Mutating a nanobody against bacterial ribosomal protein uL24

Target, large ribosomal subunit protein uL24: MKIQKNDQIMVLAGKDKGKTGKVTAVYPAKDSVLVEGINVVKRHTKPSSKNPQGGILEIAKPIAASKVMVIDPTSGIPSRVSYTKTKDGKKERAFKPSRYAKVKKA

Starting nanobody (VHH): QVQLVETGGGLVQAGGSLRLSCAASGNTFNIRDMGWYRQAPGKQRELVAAITSGGNISYADSVQGRFTISRDNAKNAVYLQMNSLTPEDTAVYFCNALEVSLSPGIDAVAYWGQGTQVTVSS

Residues were numbered sequentially along each chain, without an antibody scheme. The site covered strands and loops of uL24. At the start, the nanobody's CDR3 lay against target M10, L12, K17 and P78 and made backbone hydrogen bonds with target Y100, K102 and K104. CDR1 met target T20, CDR2 reached K22 and E36, and the framework touched the P73–G76 loop. All structures and effects on binding were computed predictions, not measurements.

The first mutant, I106→N/Y111→G in CDR3, scored below the starting design. Binder I106 had rested on target M10, L12 and K17, and binder Y111 on target K104. The mutant could not be placed reliably on the target. A polar amide and a glycine probably gave up useful nonpolar contact, though their effects could not be separated.

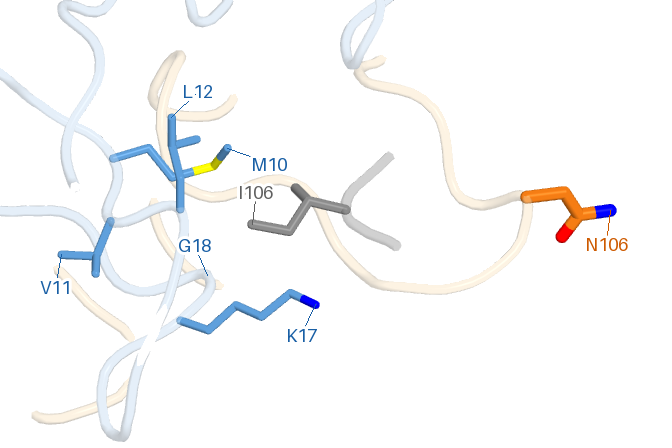
I106→N overlaid on the starting pose near target M10, L12 and K17, with the old side chain gray, the new one orange and target residues blue. In every panel, a dashed line is a polar contact in that particular model; the text goes by what most predictions agree on, which may be fewer bonds.

D33→Q in CDR1 was predicted to improve binding greatly and became the current lead. Glutamine kept the aspartate's hydrogen bond to target T20, though not its packing. Elsewhere, binder V100 gained contact with target M10, binder L4 with target A106, and binder W112 formed a backbone hydrogen bond with target K104. A longer, neutral side chain may have let the whole nanobody settle better.

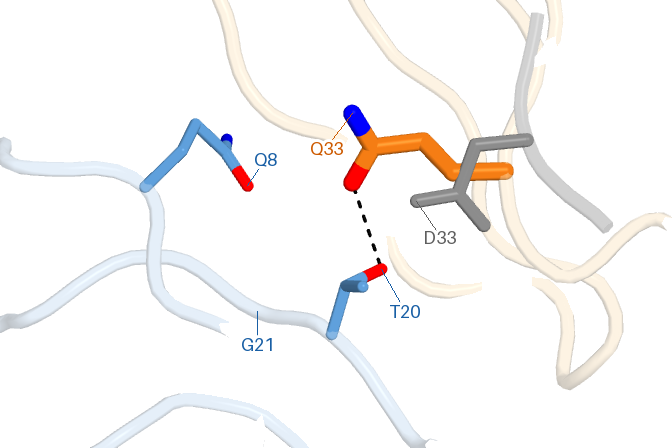
D33→Q with target Q8, T20 and G21.

Q33→Y ranked far worse than the current lead and gave no dependable pose. The rigid ring was probably a poor substitute for the flexible amide that had hydrogen-bonded to target T20.

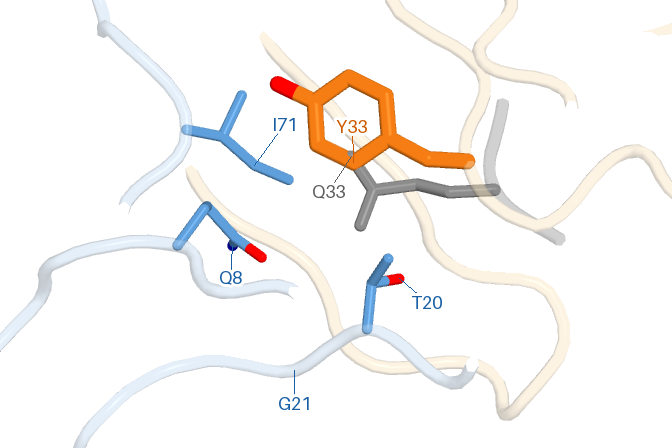
Q33→Y with target Q8, T20, G21 and I71.

Q33→Y/A108→V was expected to be a weaker binder. Here the tyrosine lay against target T20, so it could fit, but the hydrogen bond was gone. In CDR3, valine kept the alanine's backbone bonds and contact with target P78 and added target M10 and A101, while binder I106 lost M10. The larger side chain seemed partly to displace a neighbor's contact.

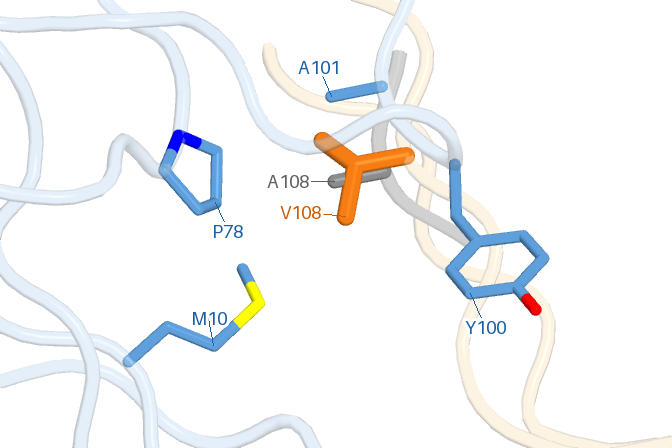
A108→V with target M10, P78, Y100 and A101.

L102→Y/Y111→L, both in CDR3, scored below the current lead. The new tyrosine kept the leucine's contact with target K17, hydrogen-bonded to its backbone and reached G18. However, L111 held only target A106, losing K104, and binder W112 came off target G76. Those losses may have outweighed the new bond.

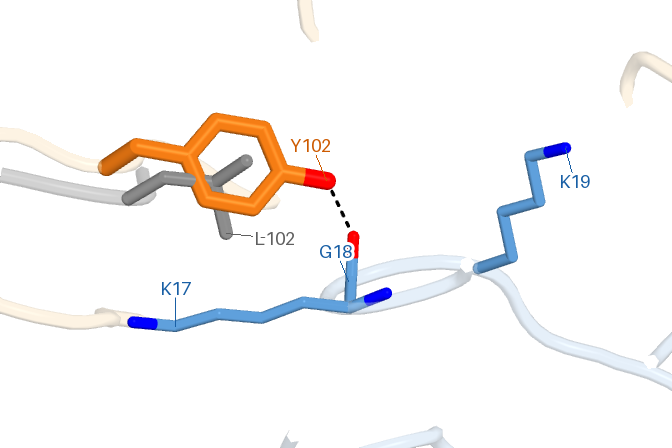
L102→Y with target K17, G18 and K19.

N56→Q/A108→L was predicted to impair binding. In CDR2, glutamine packed against target E36, which the asparagine had only grazed, and binder L98 gained target P78. Like valine, L108 added target M10 and A101 while binder I106 lost M10. The repeat suggested competition for that methionine, although neither enlargement was tested alone.

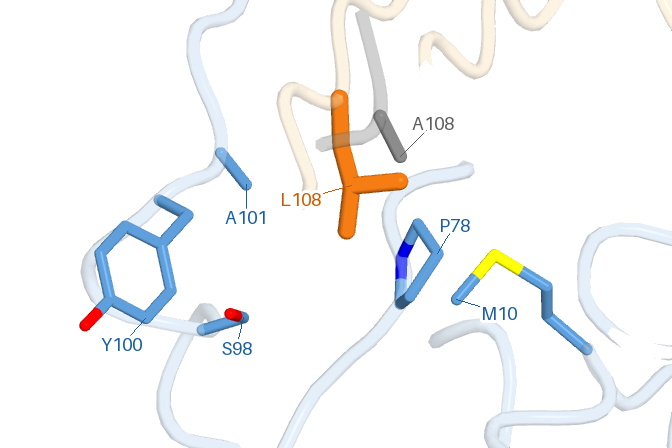
A108→L with target M10, P78, Y100 and A101.

T52→F/I57→K in CDR2 ranked better and, joining Q33, formed the new lead. The threonine had scarcely reached target T20, whereas phenylalanine spread over Q8, T20, G21 and K22. Position 57 merely traded a faint touch on target E36 for one on K22. Binder N56 gained target E36 and binder L98 gained P78, while binder W112 lost G76. A flat ring plausibly suited the strand surface around a glycine, but neither mutation was isolated.

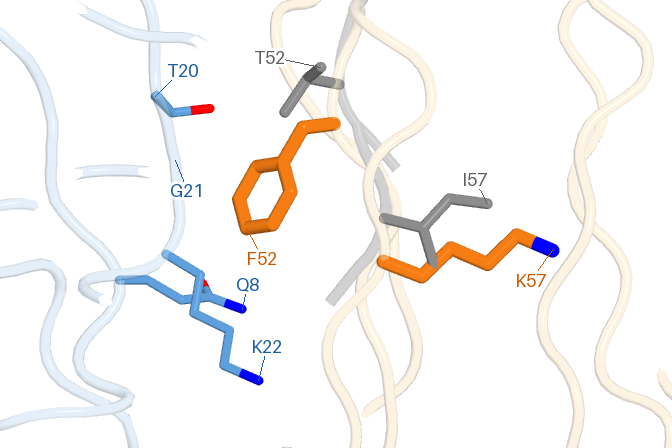
T52→F/I57→K with target Q8, T20, G21 and K22.

L98→F/Y111→K in CDR3 scored far below the current lead, with no trustworthy placement. The leucine had sat against target P78 and the tyrosine against target K104 and A106. Phenylalanine may have crowded the proline, and lysine would have brought like charges together at K104.

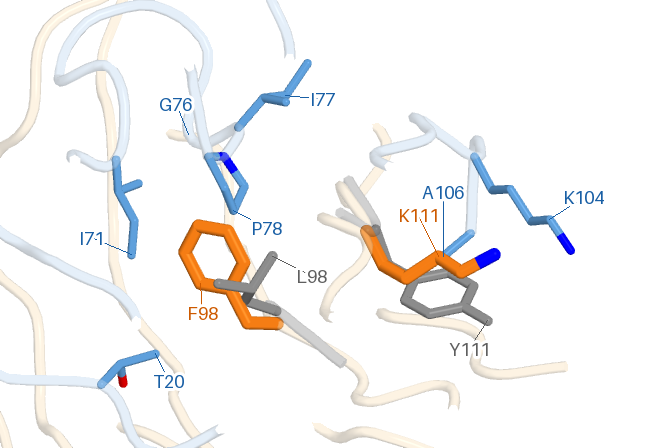
L98→F/Y111→K overlaid on the lead's pose near target P78, K104 and A106.

A108→N was expected to bind much more weakly, and its pose was uncertain. The alanine had touched target P78 while its backbone bonded to target K102. Since valine and leucine had both retained a pose, polarity in this largely nonpolar spot seemed a likelier problem than size alone.

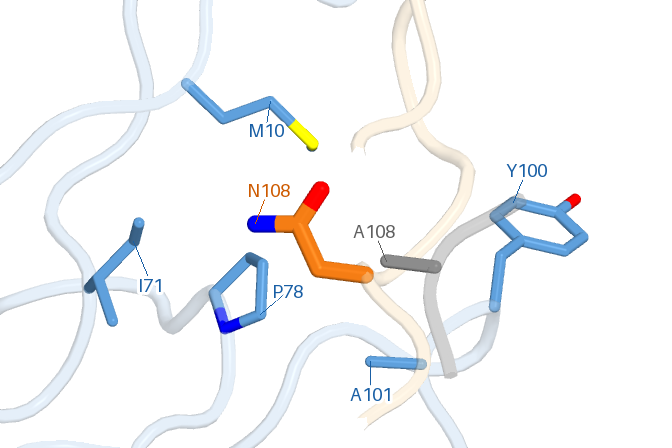
A108→N overlaid on the lead's pose near target M10, P78 and A101.

V100→A/L102→G in CDR3 ranked worse. Alanine kept the valine's contact with target M10 but lost G18, and glycine only brushed target K17, where leucine had packed. Binder L98 picked up M10, apparently too little to replace the trimmed nonpolar surface.

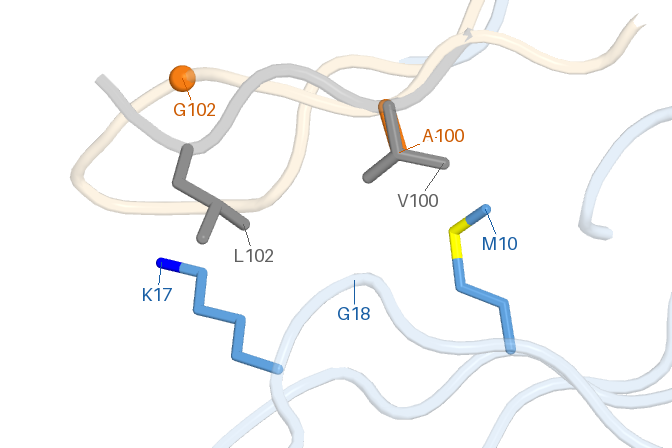
V100→A/L102→G with target M10, K17 and G18.

R32→S/K57→R was predicted to impair binding. In CDR1, R32 had skimmed target K17 through T20, and serine skimmed only G18 and T20. R57 added a light touch on target E36 to that on K22. Such marginal contacts did not explain the drop.

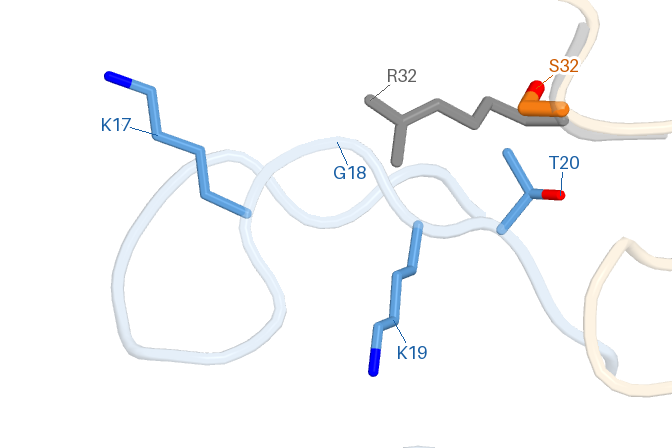
R32→S with target K17, G18, K19 and T20.

A110→R in CDR3 ranked far worse and left no reliable pose. The alanine's backbone had hydrogen-bonded to target K102 and K104. A long, positive side chain probably disturbed this close pairing, through bulk or through repulsion from the lysines.

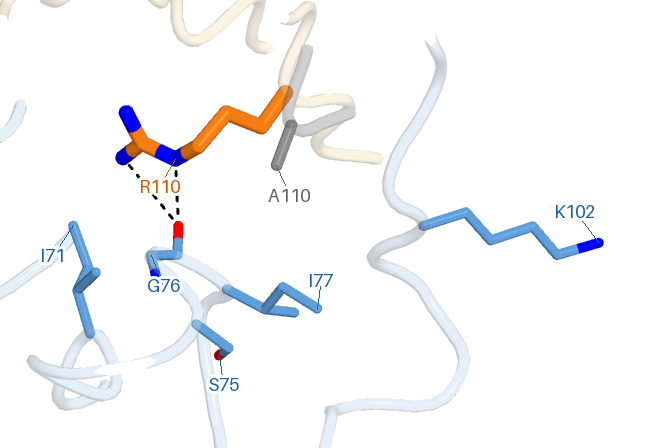
A110→R with target I71, G76, I77 and K102.

For L98→E/V100→D in CDR3, the prediction was a much weaker binder, without a settled pose. The original residues had covered target P78, M10 and G18. Although uL24 is rich in lysine, this patch was nonpolar, and burying acids against it would likely be costly.

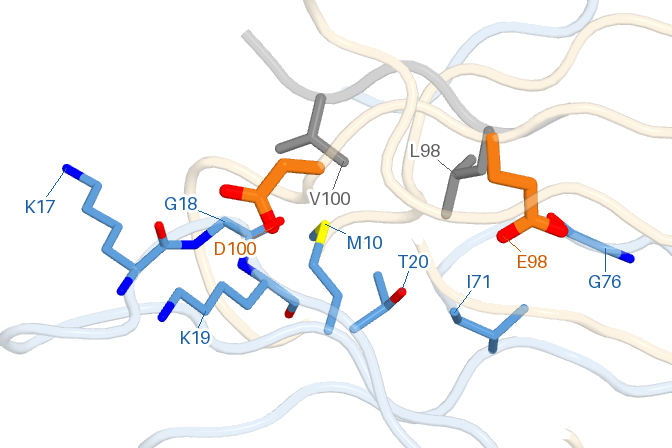
L98→E/V100→D overlaid on the lead's pose near target M10, K17 and G18.

M34→R in CDR1 scored about level with the current lead and was not kept. Neither residue made lasting contact with the target, and the loss of binder L4's contact with target A106 had little apparent effect.

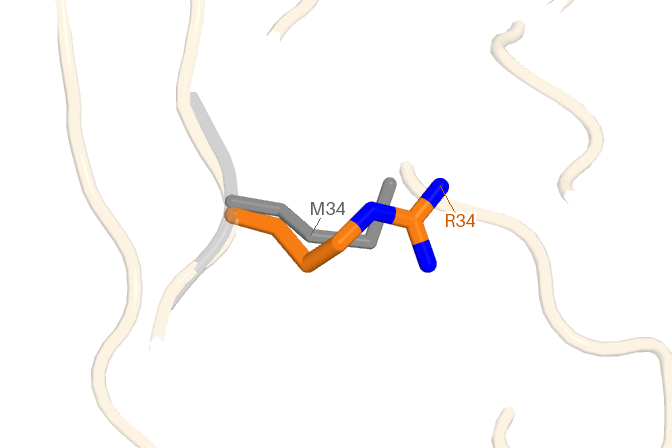
M34→R, with no target residue close enough to be drawn.

R32→T/K57→Y scored below the current lead. Threonine, like serine, lost the arginine's faint reach to target K17 and K19, and tyrosine grazed target E36 instead of K22. Again the contacts offered little explanation, and the two positions could not be told apart.

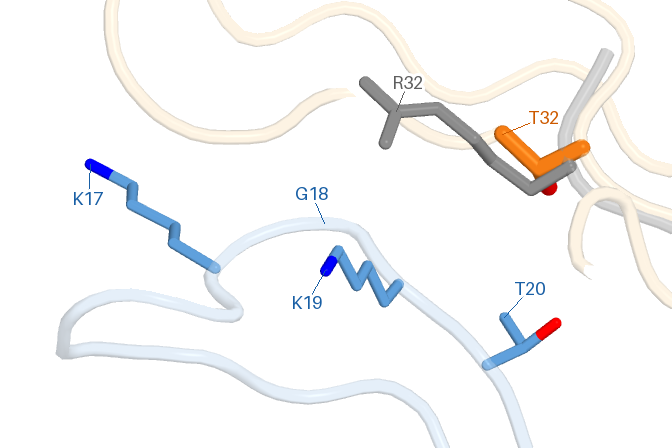
R32→T with target K17, G18, K19 and T20.

A50→L/V109→Y was predicted to improve binding and became the new lead. In CDR2, leucine packed against target Q8, which alanine had hardly reached. In CDR3, tyrosine kept the valine's contacts with target K102 and K104, perhaps covering more of their aliphatic stems. Binder I106 gained target Y100 and binder D107 gained K102. Binder L4 lost target A106, binder L98 lost P78, and binder A110 lost its backbone bond to K102. Either mutation could have supplied the net gain.

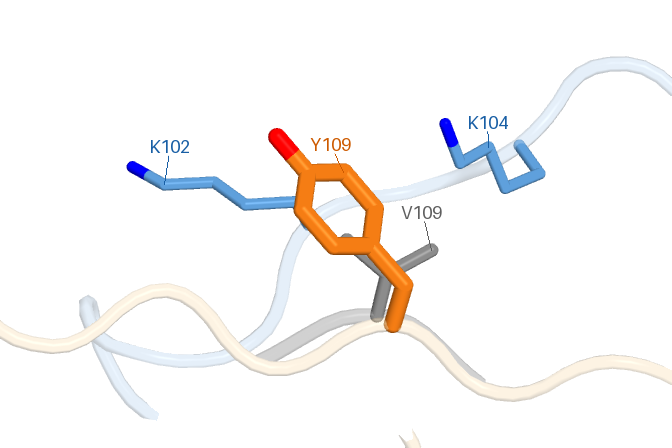
V109→Y with target K102 and K104.

This was the best design overall. It carried D33→Q/A50→L/T52→F/I57→K/V109→Y, ranked far better than the start and had a confidently predicted interface.

Final nanobody: QVQLVETGGGLVQAGGSLRLSCAASGNTFNIRQMGWYRQAPGKQRELVALIFSGGNKSYADSVQGRFTISRDNAKNAVYLQMNSLTPEDTAVYFCNALEVSLSPGIDAYAYWGQGTQVTVSS

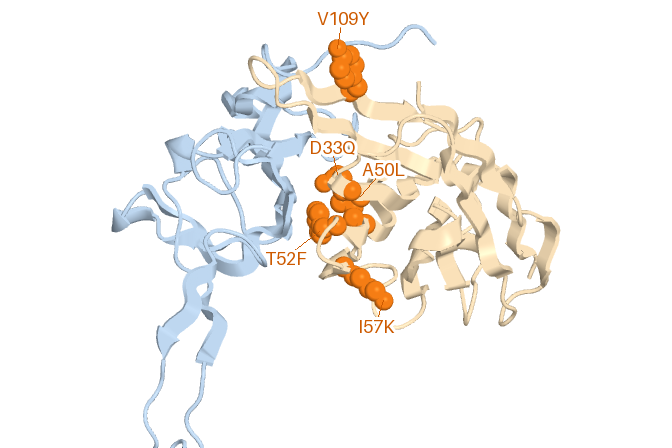
The final complex, with the target pale blue, the binder pale orange and side chains that differ from the start as orange spheres.

Overall, the predictions favored a CDR3 that paired backbones with the target's Y100–K104 stretch and covered the neighboring surface with nonpolar side chains. Binder V100, L102 and I106 lay over target M10, L12, K17 and G18. Binder Y109 and Y111 lay along target K102 and K104, with binder D107 forming a salt bridge to K102. Alanine fared best at binder positions 108 and 110. Outside CDR3, the clearest preference was for glutamine at binder 33, hydrogen-bonded to target T20. Leucine at 50 against target Q8 and an aromatic ring at 52 over T20–K22 were also favored, though each arrived with a second mutation.

The predictions argued against tyrosine at binder 33, asparagine at 108 and arginine at 110. On the less direct evidence of paired mutations, they also disfavored acids at 98 and 100, shrinking or polarizing the nonpolar CDR3 contacts, enlarging A108, and replacing Y111 or R32.